The starting design is a 74-residue helical minibinder that lays its first helix across a largely hydrophobic face of its target, a DUF6922 domain-containing protein from candidate-phyla bacteria.

Target sequence: MSSLKPFLRTKKIPARLQPVLWTADIRHLDLERDKTYILHQVLSSGRLEDWLWLFRVYQETEMKKIFVTFPYKNYDPARFHFVKNYLLGLKRKRLDPQNYVKNIPRNIE

Starting binder: MKLTFEEKLEKAVREFIKDAVKDGKSEEEALNEFRQILQGQVKDDPLAKKDYKKTKKYLKEAYAKSKKSKGGKN

Co-folded model of the target and the binder:
Amino acid sequence: MSSLKPFLRTKKIPARLQPVLWTADIRHLDLERDKTYILHQVLSSGRLEDWLWLFRVYQETEMKKIFVTFPYKNYDPARFHFVKNYLLGLKRKRLDPQNYVKNIPRNIE
Amino acid sequence: MKLTFEEKLEKAVREFIKDAVKDGKSEEEALNEFRQILQGQVKDDPLAKKDYKKTKKYLKEAYAKSKKSKGGKN
């Protein structure tokens, strides 16, 4: 099953997202293949307008699955808290902030 | 059937404020936290500042509604 909403499989990534997706050339990104990167970069570094685009392109259930299954260490603490618990509605999911929040000191060492 | 993103965002902010009030945070503390949520974006982006103003309005409205239901004895 595609992670994309119907009729959006071939849509181009808007040019305004290039600064958010700064490690890649958006002309070479694929919405399905690169969905984990795109999801996390937009959630961690995007603006509200970029979040609007993200929620128009991807199925919400797929975004939750990707967010939980494939952590990405690029979030500020407050943004991770908001995105996890309120935007994606994952309050009951136990997720280790060390896998998502950049610059957290490691307890294990 | 599905909420628009604007409705989803408003619901998310309202729940965030509800929890902040439950935890004893002031409106100002909650607003500052939400400013940090938005300011973790592309640096010095005027659009981010504009979005923040819109979100601050939603935050104030949600906080006011939360006060009515906080510890809400009839």

Helix 1 covers the target's Leu48, Trp51, Leu52, Phe55, Phe82 and Tyr86, with salt bridges to Glu60 and Lys91. Helix 2 meets the target's Ala78, Arg79 and Phe82, while the following loop and helix 3 reach its Arg47. All structures, and all verdicts on binding, come from computation rather than experiment. Each mutant is built from, and compared with, the best design so far, called the template.

V42P alters a binder loop residue that rests against the target's Pro19. Predicted binding is about the same, and the template stays. The proline finds no lasting partner and binder Asp45 loses its salt bridge to target Arg47, suggesting that neither original contact contributes much.

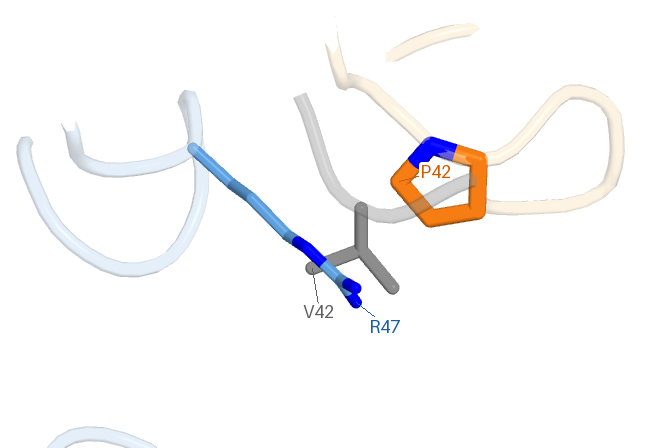
V42P near target Arg47, with the old side chain in gray, the new one in orange and the target's residues in blue. The close-ups each come from a single predicted structure, whose polar contacts are dashed; the text follows the consensus of the predictions, so the two can differ.

K8W replaces a helix 1 lysine that lies on the target's Phe55 and pairs with its Glu60. The modelled interaction holds level, so the mutation is not kept. Trp8 touches both residues and hydrogen-bonds to the backbone of target Leu87, while binder Ala12 leaves target Phe82. Gains and losses may cancel.

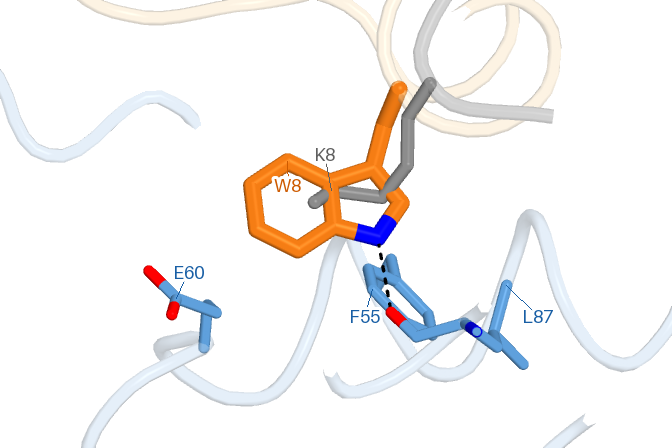
K8W with target Phe55, Glu60 and Leu87.

D19I removes a helix 1 aspartate that leans on and hydrogen-bonds to the target's Tyr86 and forms a salt bridge with its Lys91. The mutant is predicted to bind more weakly. Isoleucine still touches Tyr86 but can make neither polar bond, which is the likely cost.

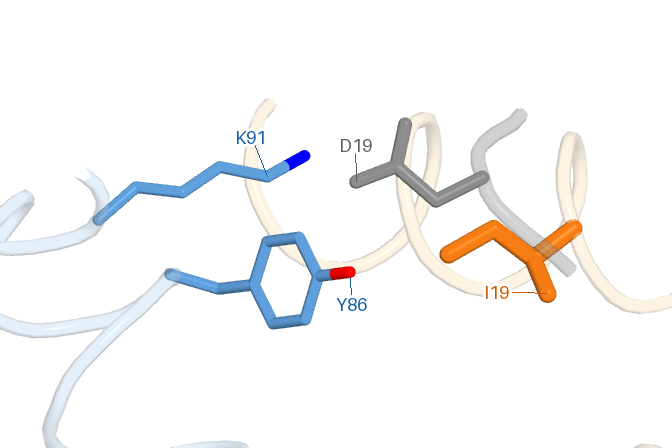
D19I with target Tyr86 and Lys91.

V13M, E15Y, F16V and I37W come together. The old helix 1 residues between them cover the target's Phe82 and Tyr86, while Ile37 in helix 2 touches its Ala78, Arg79 and Phe82. The modelled interaction gets much weaker. No reliable pose emerges, so although crowding or gaps around Phe82 are plausible, no single mutation can be blamed.

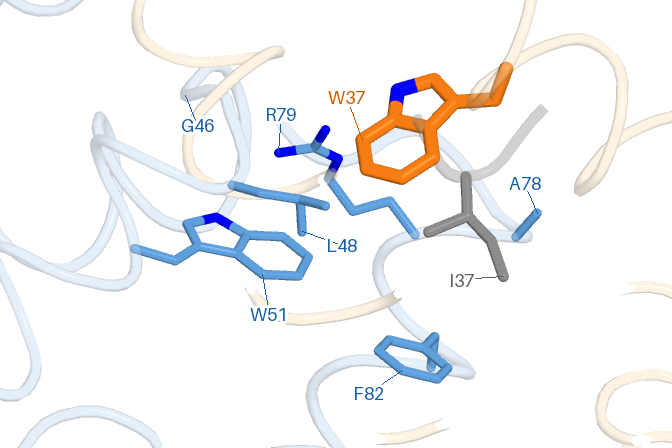
I37W laid onto the template's pose, among target Leu48, Trp51, Ala78, Arg79 and Phe82.

Another mutant combines A12F, G40S, Q41Y and A48Q. Ala12 sits against the target's Phe82 and Tyr86; the others only graze the surface around its Ser45 and Arg47. The set is expected to hurt. Phe12 meets target Leu87 instead and Tyr41 settles on target Ser45, while binder Phe5 loses target Trp51 and Phe55. A large ring at position 12 may lever helix 1 out of place.

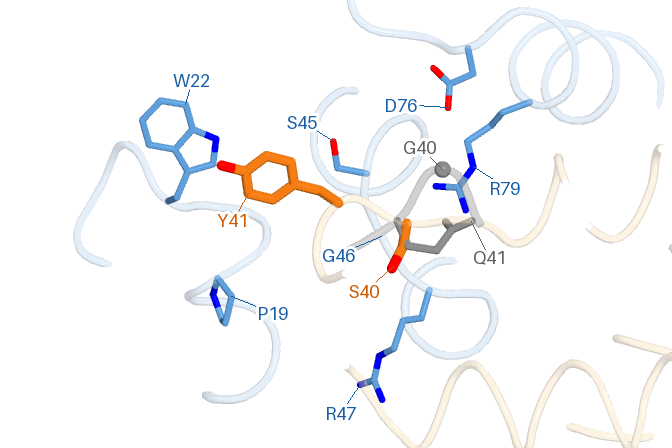
Q41Y and G40S near target Ser45, Gly46, Arg47, Asp76 and Arg79.

A12I with D19F changes the same alanine and the aspartate bonded to the target's Tyr86 and Lys91. Predicted binding falls sharply. The binder cannot be placed with confidence, perhaps because extra bulk at position 12 compounds the loss of the carboxylate.

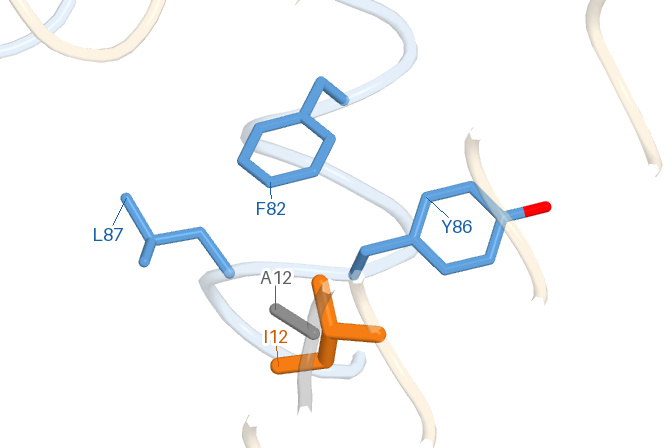
A12I laid onto the template's pose, beside target Phe82, Tyr86 and Leu87.

F16V, Q41E, V42L and L47F span helix 1, the loop and helix 3. On the target, Phe16 covers Phe82 and Tyr86, Gln41 brushes Ser45, Val42 meets Pro19 and Leu47 meets Arg47. The modelled interaction weakens. Val16 and Phe47 keep their partners, but neither loop residue holds a contact. Valine may cover the aromatic pair less well, though its effect is not isolated.

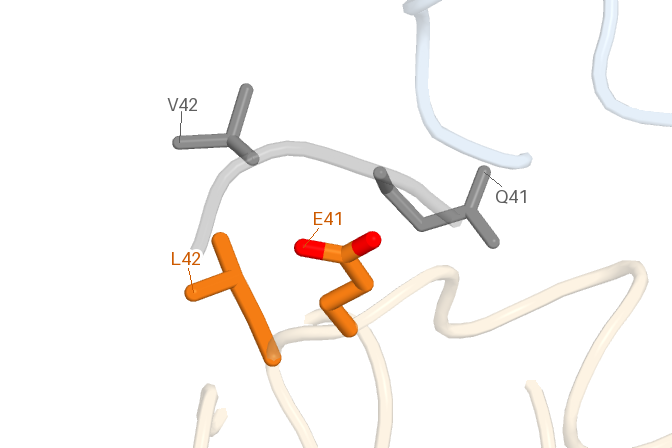
Q41E and V42L, with the old binder laid onto the new pose.

D19L, Q36I, I37D and D45Q replace the aspartates paired with the target's Lys91 and Arg47, the isoleucine on its Phe82, and a glutamine with no regular partner. This mutant is predicted to bind far more weakly. It has no dependable pose; removing salt bridges while putting a charge into a hydrophobic contact could explain that.

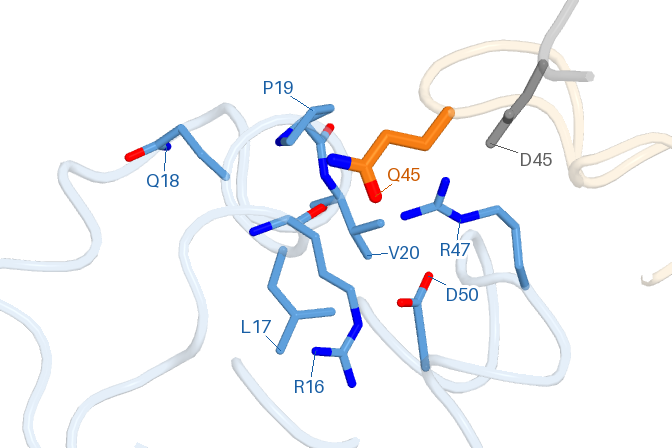
D45Q laid onto the template's pose, near target Arg16, Pro19, Arg47 and Asp50.

I37W and L47Q alter the isoleucine over the target's Ala78, Arg79 and Phe82 and the leucine on its Arg47. The pair is expected to hurt. Trp37 reaches target Leu48 and Trp51 but gives up Ala78, Phe82 and a backbone hydrogen bond to Arg79, while Gln47 moves to target Glu49. Tryptophan may be too large for the original niche.

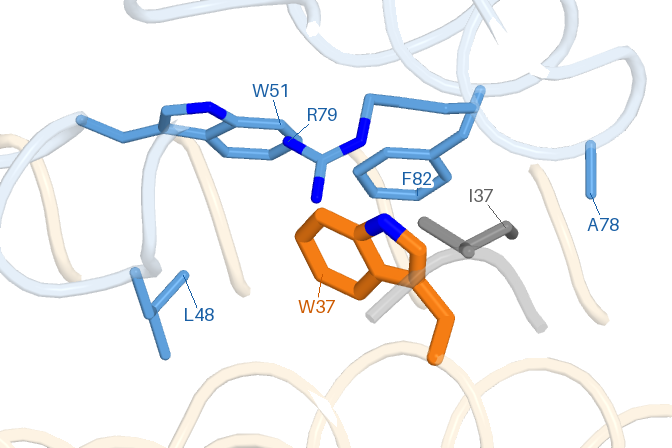
I37W with target Leu48, Trp51, Ala78, Arg79 and Phe82.

D19S and A48R change the partner of the target's Tyr86 and Lys91 and a helix 3 alanine just within reach of its Arg47. Weaker binding is predicted. Ser19 retains a hydrogen bond to Tyr86 without the salt bridge, and Arg48 lies against the likewise positive Arg47. Either electrostatic change could be responsible.

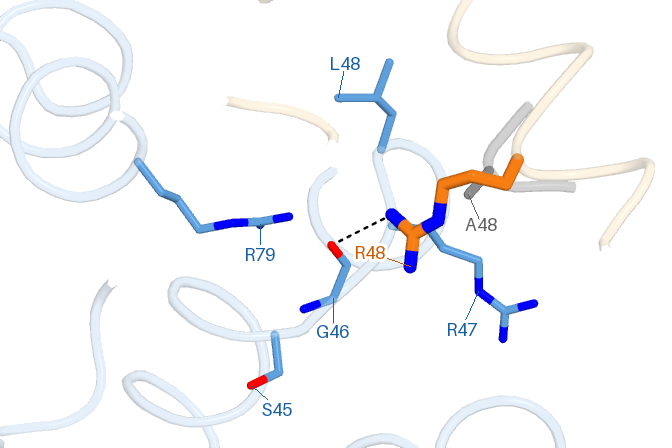
A48R near target Ser45, Arg47, Leu48 and Arg79.

L47Y swaps only the leucine resting on the target's Arg47. The modelled interaction is essentially unchanged, leaving the starting design as the template. Tyr47 merely skims Arg47, so close contact there appears dispensable.

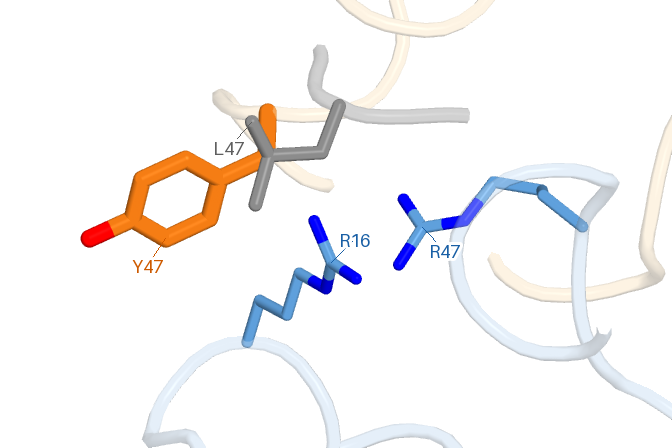
L47Y with target Arg16 and Arg47.

D51P replaces a helix 3 aspartate at the fringe of the target's Arg47, Leu48 and Glu49. The mutant is predicted to bind more tightly and becomes the template. The binder shifts: Pro51 rests on target Leu48, which Leu9 leaves, and binder Gln39 lies against target Arg79, hydrogen-bonding to Asp76 and the Ser44 backbone. Removing a negative charge beside a leucine and a glutamate probably favors this seating.

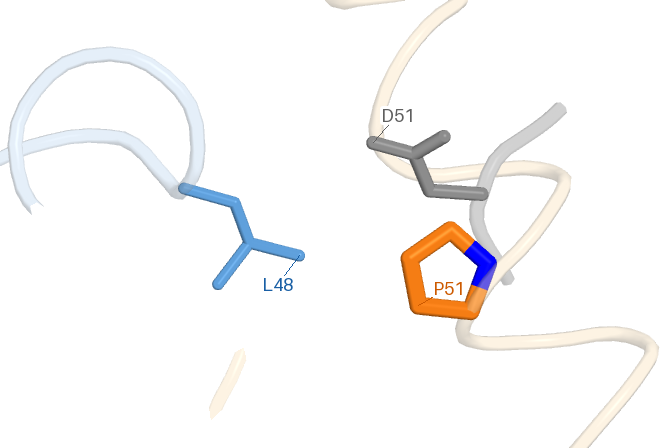
D51P beside target Leu48, with the old binder laid onto the new pose.

Q36I changes a helix 2 glutamine in slight contact with the target's Ala78. The modelled interaction gets weaker. Ile36 presses on target Asp76 and Ala78, and binder Gln39 loses its hydrogen bond to Asp76. Despite new contacts elsewhere, giving a carboxylate a greasy neighbor in place of a polar partner seems a poor trade.

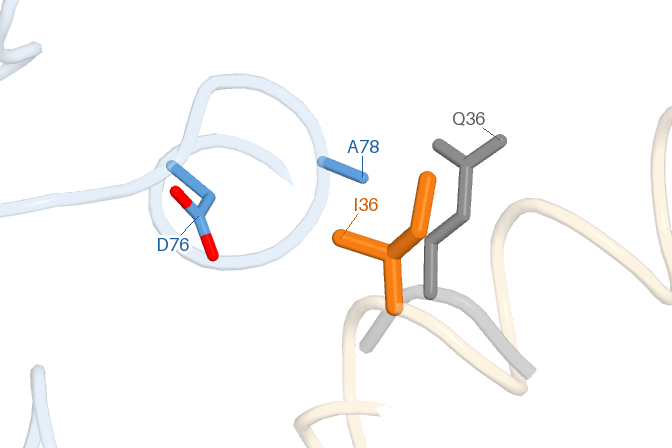
Q36I with target Asp76 and Ala78.

K8N, V13F, L38W and D44E are made together. On the target, Lys8 engages Phe55 and Glu60, Val13 touches Phe82, Leu38 now touches Leu48 and Asp44 grazes Arg47. Predicted binding hardly moves, and none is kept. Asn8 disengages and Trp38 leaves Leu48, while Phe13 stays on Phe82 as binder Phe34 comes off it. Binder Leu9 picks up target Leu48 and Trp51, possibly compensating.

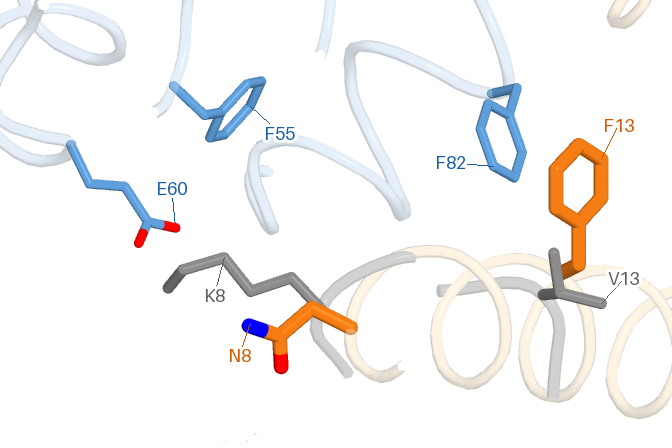
K8N and V13F with target Phe55, Glu60 and Phe82.

F5Y, A12G, L38R and D44L affect the ring on the target's Trp51, Leu52 and Phe55, the alanine on its aromatic pair, and the residues by its Leu48 and Arg47. The combination is expected to hurt badly. The pose moves, Tyr5 trades Trp51 and Leu52 for target Lys5, Gly12 scarcely reaches Phe82 and Tyr86, and binder Gln39 loses its hydrogen bonds. Looser hydrophobic contact along helix 1 is a likely contributor.

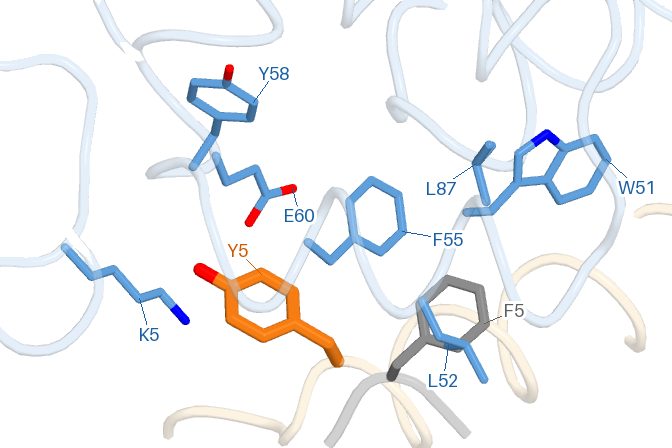
F5Y near target Lys5, Trp51, Leu52 and Phe55.

M1Q, S26T, I37V and L47M involve two loop residues without stable contacts, Ile37 on the target's Ala78 and Phe82, and Leu47, now on its Glu49. The modelled interaction gets stronger, and all four enter the template. Val37 preserves the isoleucine's contacts, Met47 spreads over target Leu48, Glu49 and Leu52, and binder Asp44 and Asp45 gain hydrogen bonds to target Arg47 and Leu48. Methionine's flexible reach may help, but the credit cannot be divided.

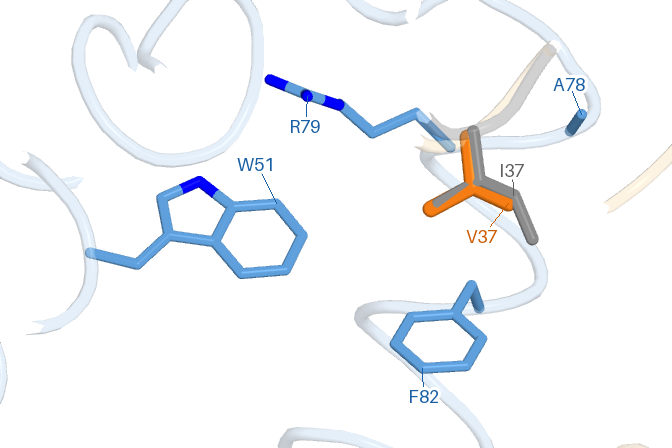
I37V with target Trp51, Ala78, Arg79 and Phe82.

V13S and P51Q replace the valine on the target's Phe82 and the proline on its Leu48. Tighter binding is predicted, and both are kept. Ser13 only brushes Phe82, while Gln51 stays on Leu48. Binder Gln41 gains a hydrogen bond to the backbone of target Gly46 as those from Asp44 and Asp45 disappear. These contacts do not clearly explain the gain.

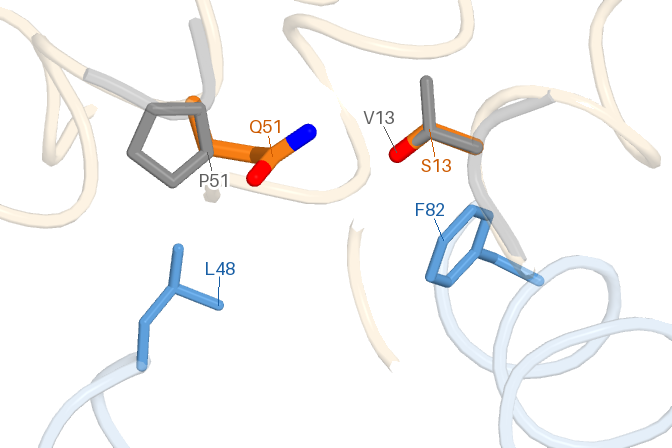
P51Q and V13S with target Leu48 and Phe82.

This is the best design overall. It carries M1Q, V13S, S26T, I37V, L47M and D51Q, has a confidently modelled interface, and is predicted to bind far more tightly than the start.

Final binder: QKLTFEEKLEKASREFIKDAVKDGKTEEEALNEFRQVLQGQVKDDPMAKKQYKKTKKYLKEAYAKSKKSKGGKN

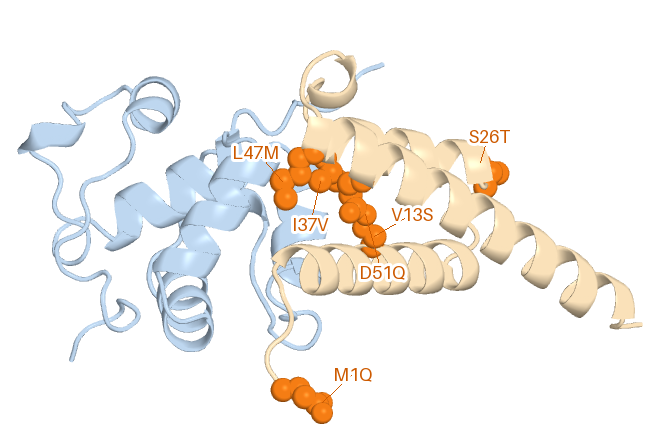
The final complex, with the target in pale blue, the binder in pale orange and side chains that differ from the start as orange spheres.

Against this target, the predictions favor a close hydrophobic fit edged by polar bonds. Binder Phe5 covers the target's Trp51, Leu52 and Phe55, while Leu9, Ala12, Phe16 and Phe34 surround its Phe82 and Tyr86 patch. Position 19 is best left as aspartate, serving target Tyr86 and Lys91, and position 37 suits valine or isoleucine. Around target Leu48 and Glu49, uncharged residues such as Met47 and proline or glutamine at 51 are favored, while binder Gln39 and Gln41 supply hydrogen bonds nearby. Positions 8, 13 and 42 appear more tolerant.

The predictions argue most directly against losing the Asp19 carboxylate or putting isoleucine at 36 beside target Asp76. On evidence from combined mutations only, they also disfavor resizing Ala12, replacing Phe5 or Phe16, adding bulk or charge at 37, and setting a positive charge against target Arg47.